# Interface changes in a minibinder against an ArsC family reductase

Target, an ArsC family reductase from Sphingomonadales: MAAGVRKPAATQPAKGPVQSLPQPIATRGRAKRKIGRSVAETVLYGIPNCDTVKKARKWLDAQGVDYRFHDYKKVGADPAKLATWLDAAGVDTVLNRRGTTFRKLSDADKADIDAAKAARLLEDNPSMIKRPIVEHEGGLLVGFKEDEWSAHFS

Starting binder: NEKAAIVAVFERLNPTSEPLVELVLRDARLLLSRLRREKAELRAAPGADEAAIREVRRLIHRLIRAYQRFKRIEARLERRERRGGRGGSQ

Modelled complex:
């Protein structure tokens, strides 16, 4: 069957000579590619005044990466994003336990932190989100580590 | 191949004005985005083609180097404009 990209037309005898032929694009999964804007926009999350975030932005700029910057101190941390990050990377990766904000939490707040509890703590205290976070086509990166980021962007 | 030839063109470009360098930077970023997408697709494909992945990475690396050169040209041109950018001043 040459060229056809058609799904149903290939079988219709009554529909004449049937250009029952499939479409070219669909035969190679092109339909998925054509409609699949599967590639997510690259987004860098953080706080602009943080030295590590500044370093990461300079590095991304030097690599020619188009990205959008999201200042989660100014705009707020989206609870749905927090849940996604915690699910993908785990509480220990996303939650900064070493800063003053975490240490001032009550013993009850510090105990038994699962993903749902971490999301609530981080929404209330965005300074406890490890930064920067990058969402990009190859996944999620937390914290600027040039070797790791090079593997994803080079 | 076609993408390698395009990267070679970028490696030879020497934009001389702010509008030209901005255009070249934009086009280089677009090609980088396409190469990075291709790399991701090759890695996701069954039976990953390591040779093809290495070739795309090589092209990305070459284009990043050209891109960084364009960024340096841009910075130089912007400094000259802010200082009254007369062609002879340097």
């Amino acid at each position: 069957m040459a060229a056809g990209v058609r799904k149903p037309a290939a079988t219709q005898p009554a529909k004449g000579p049937v250009q029952s032929l499939p479409q070219p694009i669909a035969t190679r999964g092109r339909a998925k590619r054509k409609i699949g804007r599967s590639v997510a926009e690259t987004v860098l999350y953080g706080i602009p005044n943080c030295d590590t975030v500044k370093k990461a932005r300079k590095w991304l700029d030097a690599q020619g990466v188009d990205y959008r910057f999201h200042d989660y101190k100014k705009v707020g941390a989206d609870p749905a994003k927090l849940a996604t990050w915690l699910d993908a990377a785990g509480v220990d990766t996303v939650l900064n336990r070493r800063g003053t904000t975490f240490r001032k939490l009550s013993d009850a707040d510090k105990a038994d932190i699962d993903a749902a509890k971490a999301a609530r703590l981080l929404e209330d205290n965005p300074s406890m989100i490890k930064r920067p976070i990058v969402e990009h086509e190859g996944g999620l990166l937390v914290g600027f580590k040039e070797d790791e980021w090079s593997a994803h962007f080079s | 191949n076609e993408k390698a030839a395009i990267v070679a063109v970028f490696e030879r470009l020497n934009p001389t004005s702010e509008p030209l360098v901005e255009l070249v930077l934009r086009d280089a970023r677009l090609l980088l985005s396409r190469l990075r997408r291709e790399k991701a697709e090759l890695r996701a494909a069954p039976g990953a083609d390591e040779a093809a992945i290495r070739e795309v990475r090589r092209l990305i690396h070459r284009l990043i180097r050209a891109y960084q050169r364009f960024k340096r040209i841009e910075a130089r041109l912007e400094r000259r404009e802010r200082r009254g950018g007369r062609g002879g001043s340097q």

All structures and effects on binding described here are computational predictions, not measurements.

Trial 1. The binder changes K39R, Y67H and Q68E are together predicted to be strongly damaging relative to the starting design, which remains the baseline. On helix 2, R39 keeps the lysine's hydrogen bond to the target S154 backbone and adds one to H152. On helix 3, however, H67 retains target G64 but loses A62, and E68 gives up the glutamine's bond to the A62 backbone, plausibly because a carboxylate cannot donate to a carbonyl. As the binder shifts, its R43 bonds to target A151, but its R29 and R57 lose their links to target D66 and S154.

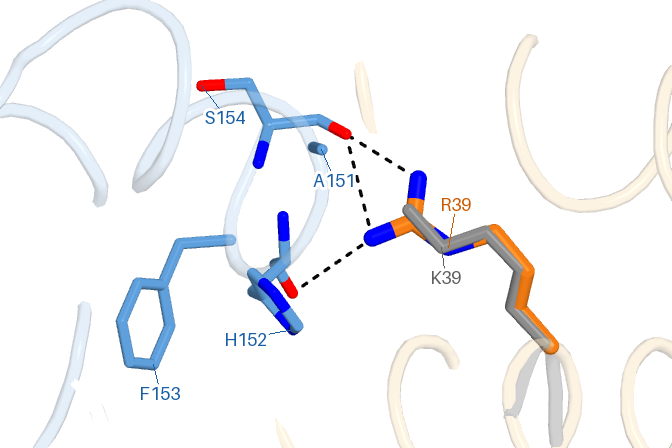
K39R beside target A151, H152, F153 and S154, with the old binder overlaid on the new pose (old side chain gray, new orange, target blue). Dashes in these pictures mark polar contacts in a single prediction; the description keeps to bonds found in a majority of the models.

Trial 2. Combining L32V, R36V and R37A on helix 2 is predicted to be severely damaging, and the baseline stands. No reliable binding mode emerges. In the baseline, binder L32 lies against target G64, R36 hydrogen-bonds to the backbone of target Q63, G64 and F153, and binder R37 rests on target E137. The shorter, nonpolar replacements probably lack the reach for these contacts, and valine has no side-chain donor.

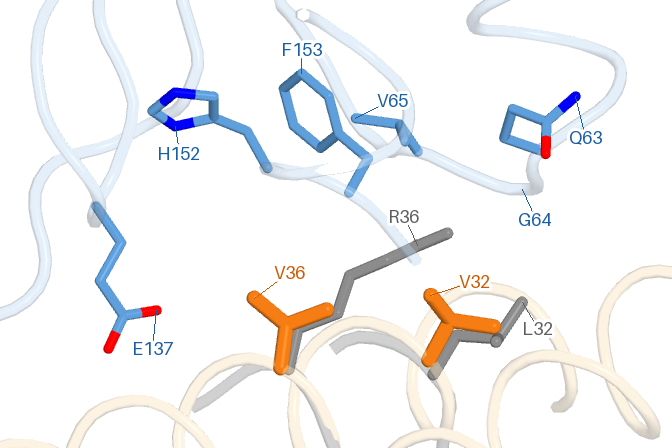
R36V and L32V overlaid on the earlier pose, near target Q63, G64, E137 and F153.

Trial 3. K39F with I64L is predicted to be damaging and is not retained. F39 trades a hydrogen bond to the target S154 backbone for packing on F153 and S154, while L64 touches target Q63 as the isoleucine did. In the shifted pose, binder H61 bonds to target S154 and binder Y67 to the target D61 backbone, but R36 loses its bond to target G64. The new contacts apparently do not compensate for those lost.

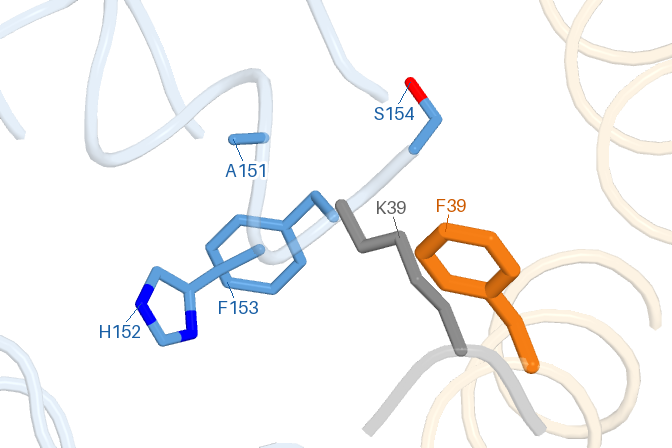
K39F beside target A151, H152, F153 and S154.

Trial 4. The pair A40R and R57P is predicted to be tolerated, with no clear gain, so the baseline is unchanged. Where alanine only touched target E137, R40 forms a salt bridge with it and extends to G138. P57, in helix 3, loses the arginine's bond to the target S154 backbone, while binder K39 gains one to target A151 as the pose moves. Gains and losses may cancel.

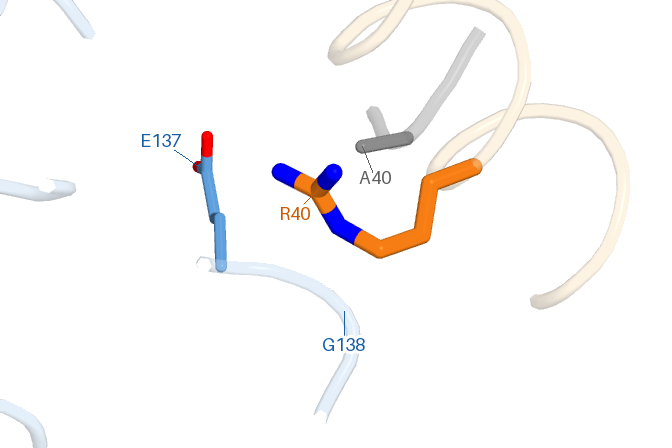
A40R beside target E137 and G138.

Trial 5. Introducing R36H and I64H is predicted to be highly damaging, and neither is kept. The model cannot place this variant with any certainty. Histidine is probably too short to span the target backbone at Q63, G64 and F153 as R36 does. At binder position 64, it also puts a polar ring where isoleucine packed against target Q63.

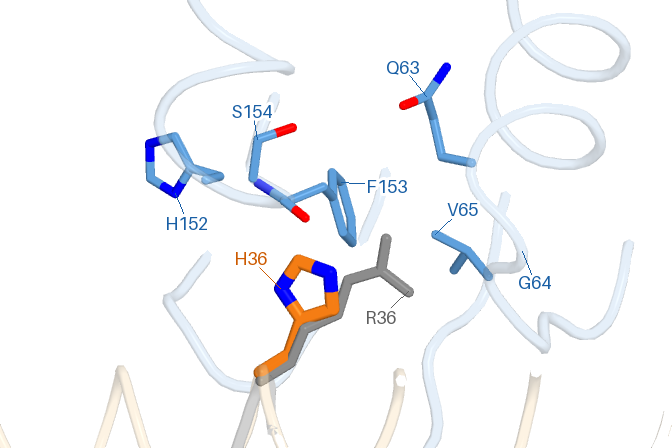
R36H overlaid on the earlier pose, near target Q63, G64 and F153.

Trial 6. R29Q, L32F and R36N are jointly predicted to be very damaging and are discarded. No dependable pose is found. Glutamine lacks the charge for the salt bridge between binder R29 and target D66, and phenylalanine may crowd the close approach of L32 to target G64. Asparagine can donate hydrogen bonds, but over a much shorter distance than R36.

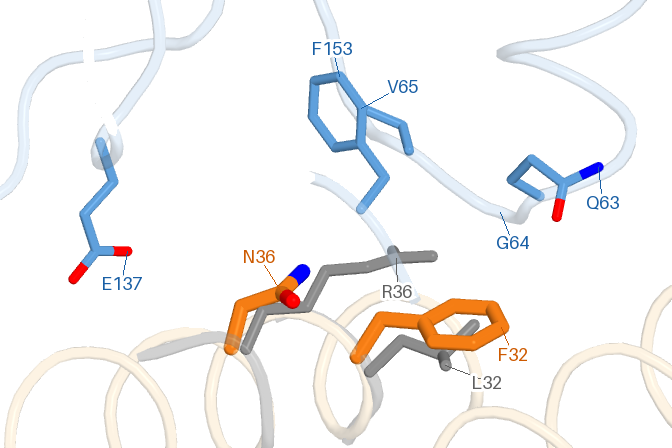
R36N and L32F overlaid on the earlier pose, near target Q63, G64, E137 and F153.

Trial 7. For R37M, K39I and Y67G, the predicted effect is strongly damaging, and the baseline holds. With no settled pose, the explanation rests on the original contacts. The binder loses a positive charge beside target E137, a donor to the target S154 backbone, and the ring covering target A62 and G64. Glycine may also loosen helix 3.

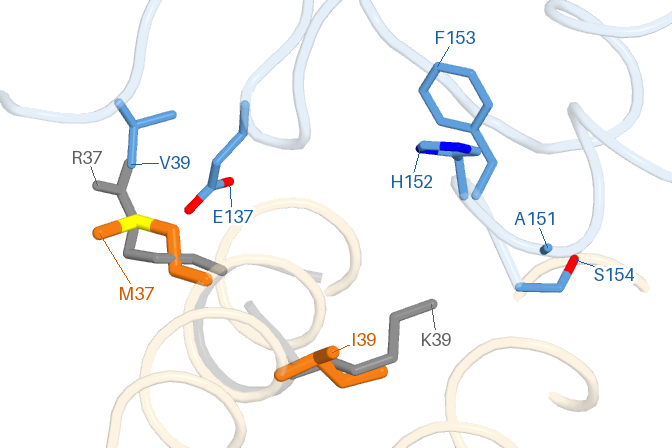
R37M and K39I overlaid on the earlier pose, near target E137, F153 and S154.

Trial 8. The set L32S, K39M and I64D is predicted to be severely damaging and is dropped. The complex no longer has a well-defined arrangement. Small polar residues replace the hydrophobic side chains that met target G64 and Q63, probably weakening the packing there. Methionine approximates the length of K39 but lacks the amine that bonded to target S154.

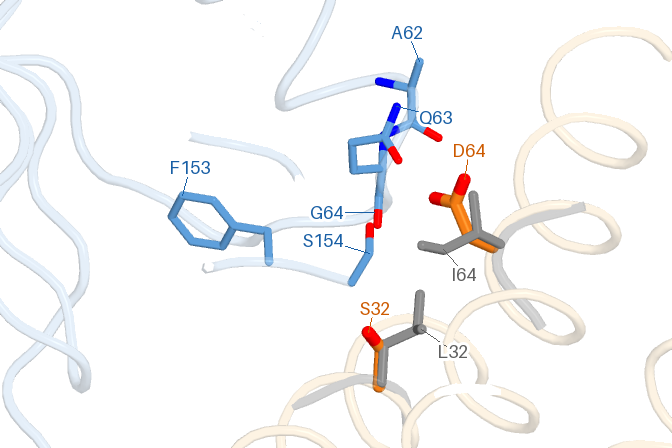
I64D and L32S overlaid on the earlier pose, near target A62, Q63 and G64.

Trial 9. Together, R36S, R37K and Q68N are predicted to be highly damaging, leaving the baseline in place. The binder's position becomes uncertain. Lysine preserves the charge near target E137, and asparagine preserves the amide that bonded to the target A62 backbone, though with less reach. Serine is the most drastic substitution and is unlikely to reproduce the backbone bonds of R36, but its effect is not isolated.

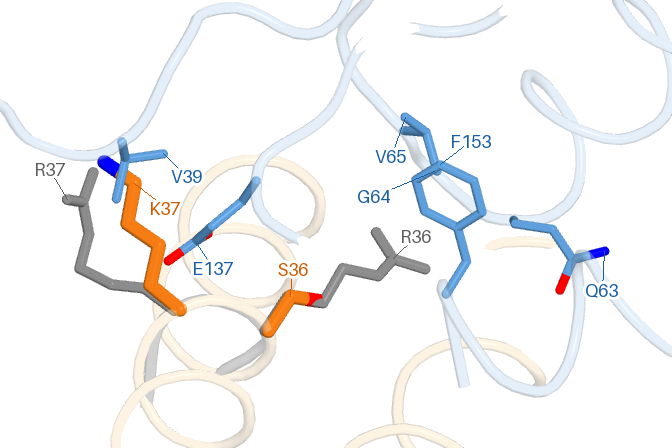
R36S and R37K overlaid on the earlier pose, near target Q63, G64, E137 and F153.

Trial 10. L30D with A40L is predicted to be advantageous, and this variant becomes the baseline. L40 extends the alanine's contact with target E137 to G138, as arginine did in trial 4, suggesting room for a longer side chain against this loop. D30 replaces a helix 2 leucine that had no stable target contact and brings a negative charge near target D66. The pose also shifts, and binder R57 loses its bond to target S154. Added packing is the most evident explanation for the gain, although the changes are not tested separately.

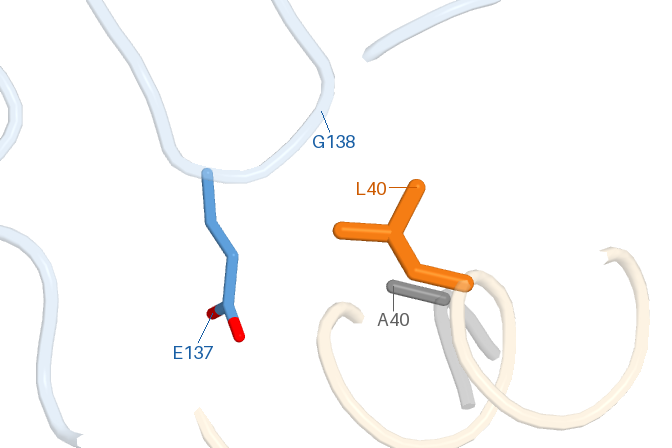
A40L beside target E137 and G138.

Trial 11. On the new baseline, R36M and R57Q are predicted to be strongly damaging, and both are rejected. No credible pose remains. Binder R57 only grazes target S154 in this baseline, whereas R36 bonds to the backbone of target Q63, G64 and F153 and also packs against F153. Methionine could offer packing but not those bonds, making it the likelier cause.

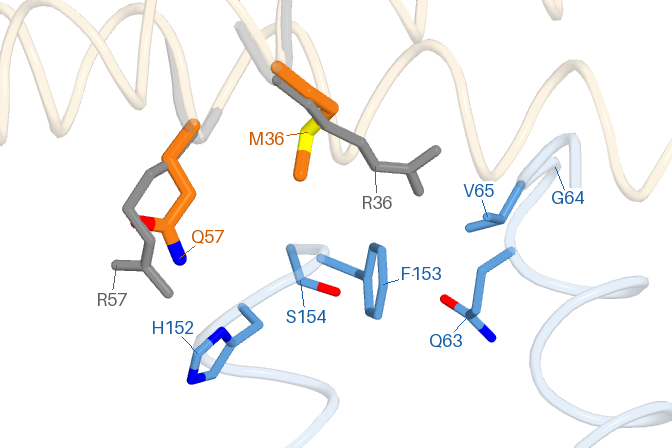
R36M and R57Q overlaid on the earlier pose, near target Q63, G64, F153 and S154.

Trial 12. Pairing K39A with Y67N is predicted to be very damaging, so the baseline is retained. The variant has no reliable placement. Alanine cannot supply the lysine's bond to the target S154 backbone, and asparagine offers much less surface than tyrosine to cover target G64. Separate parts of the interface are probably weakened at once.

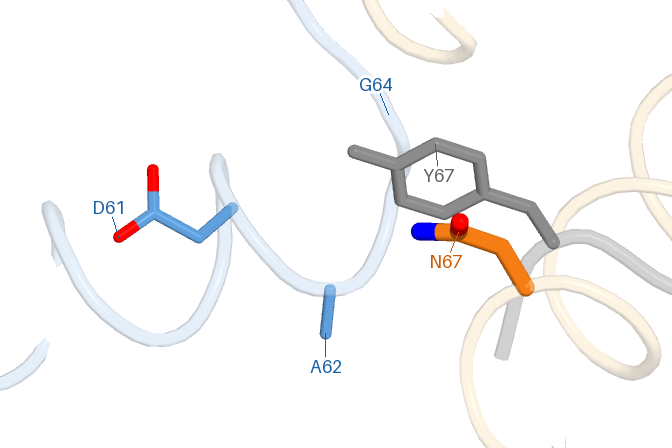
Y67N overlaid on the earlier pose, near target D61, A62 and G64.

Trial 13. L40H and Y67A are predicted to be severely damaging in combination and are not carried forward. A consistent pose is again absent. Histidine may fit target E137 and G138 less well than the flexible leucine, although polarity alone is an unlikely cause, given the arginine in trial 4. Alanine removes the binder ring that lay on target G64.

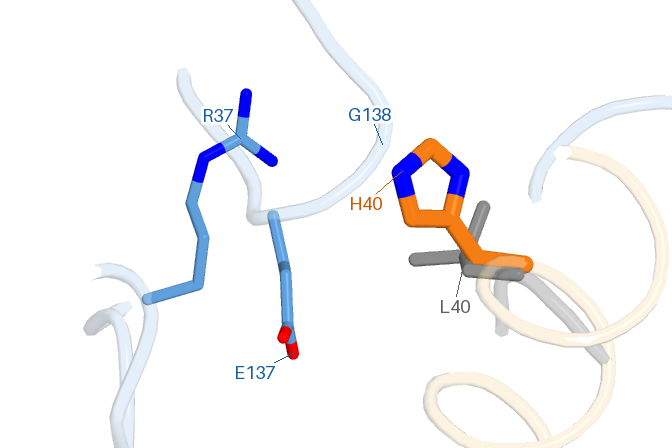
L40H overlaid on the earlier pose, near target R37, E137 and G138.

Trial 14. The predicted result of R29Y, K39M and Y67L is highly damaging, and the baseline stays. The binding mode is unresolved. Tyrosine cannot replace the salt bridge from binder R29 to target D66, nor methionine the bond from K39 to target S154. Leucine keeps position 67 hydrophobic but may cover target G64 less well than a flat ring.

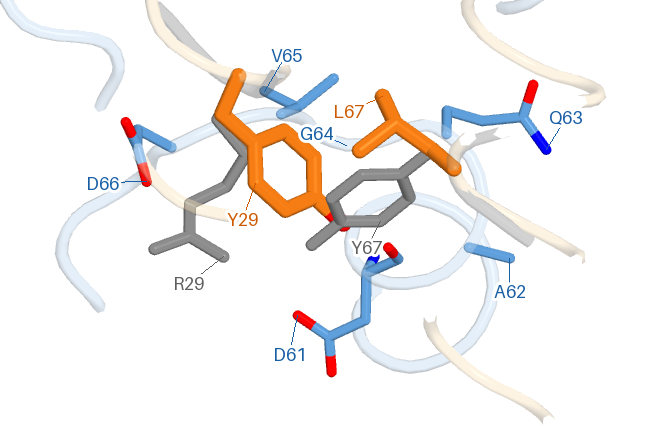
R29Y and Y67L overlaid on the earlier pose, near target A62, G64 and D66.

Trial 15. R29Y, R37F and R57K are collectively predicted to be strongly damaging and are set aside. No trustworthy pose is obtained. In the baseline, binder R29 and R37 form salt bridges with target D66 and E137, respectively, which neutral aromatic residues cannot maintain. R57K conserves charge at a marginal contact and probably matters less.

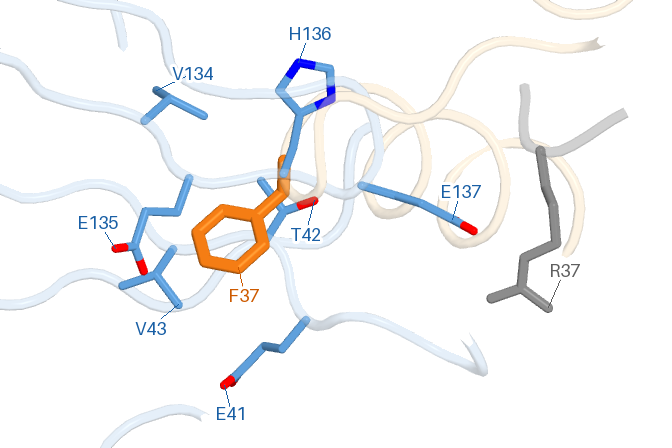
R37F overlaid on the earlier pose, near target E135, H136 and E137.

Trial 16. The changes K3F, I6L and L20P are predicted to be advantageous, and all pass into the baseline. None of the original residues has a steady target contact. Afterwards, L6 on helix 1 packs against target P22, a suitable nonpolar partner, while F3 and the loop residue P20 still make no lasting contact. The pose adjusts, and binder R57 regains its bond to the target S154 backbone. F3 and P20 could act through the binder's own conformation, but the contacts do not establish this.

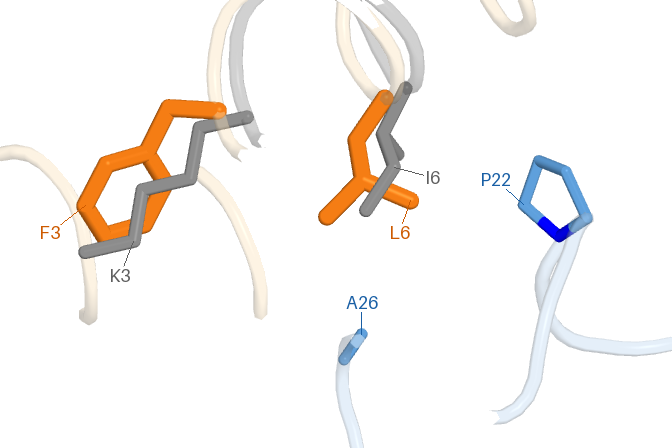
I6L and K3F near target P22 and A26, with the old binder overlaid on the new pose.

Trial 17. Against this baseline, R34S, R43F and R57Y are predicted to be very damaging, and none is adopted. On helix 2, S34 exchanges packing on target A26 for a bond to the target I35 backbone, and F43 loses a faint contact with target A151. Y57 rests on target S154 instead of bonding to it. The shifted binder gains a salt bridge from its E41 to target R37. These exchanges do not readily explain so large a loss.

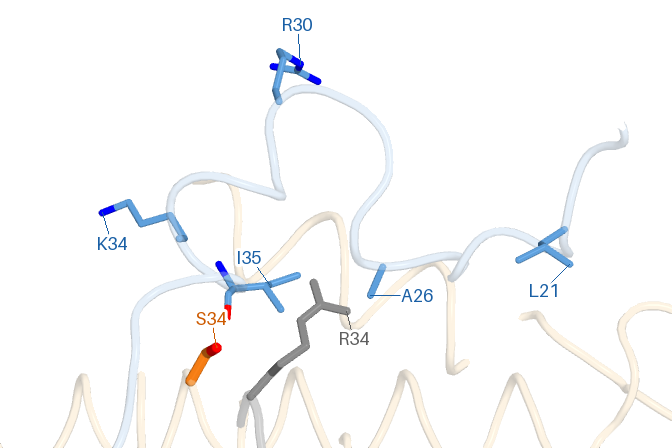
R34S among target L21, A26, R30, K34 and I35.

Trial 18. V9F, L40A and R82G are together predicted to be strongly damaging, so the baseline is kept. F9 gains packing on target L21, and binder H61 meets target S154 as the pose shifts. A40, however, loses target G138 and only brushes E137, consistent with a benefit from leucine in trial 10. Position 82 has no steady target contact in either form, but glycine may destabilize helix 3.

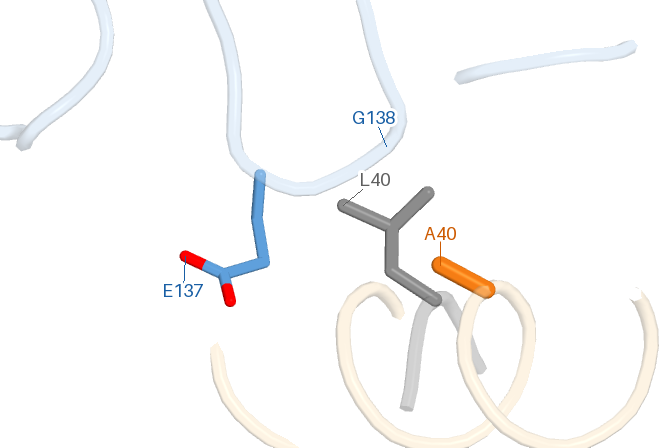
L40A beside target E137 and G138.

The best design is that of trial 16, carrying K3F, I6L, L20P, L30D and A40L. It has a confidently modelled interface and is predicted to bind far better than the starting design.

Final binder: NEFAALVAVFERLNPTSEPPVELVLRDARDLLSRLRREKLELRAAPGADEAAIREVRRLIHRLIRAYQRFKRIEARLERRERRGGRGGSQ

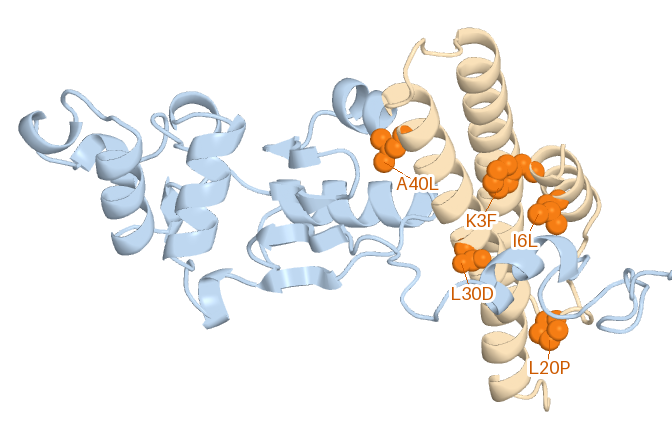
The final complex, with the target pale blue, the binder pale orange and the side chains that differ from the start as orange spheres.

The predictions favor a binder that offers long hydrogen-bond donors to the target's exposed backbone. Binder R36, which reaches target Q63, G64 and F153, appears central: every variant replacing it loses a reliable pose, although each carries other changes. Binder K39 and R57 bond to target S154, with R57 apparently more dispensable, and Q68 bonds to target A62. Positive charge is favored at binder R29 and R37, opposite target D66 and E137.

Packing comes from binder L32 and Y67 over target G64, I60 against target S154, and a side chain such as leucine at position 40 against target E137 and G138. A further patch places binder L6 on target P22, F10 and D27 on target L21, and R34 on target A26, while binder E2 pairs with target R28.

The predictions argue against shortening the backbone donors, neutralizing the salt bridges, or removing the ring at position 67. New contacts do not reliably offset such losses, and the favored variants add packing around the existing polar core. Because every trial combines changes, these preferences remain inferences for any single position.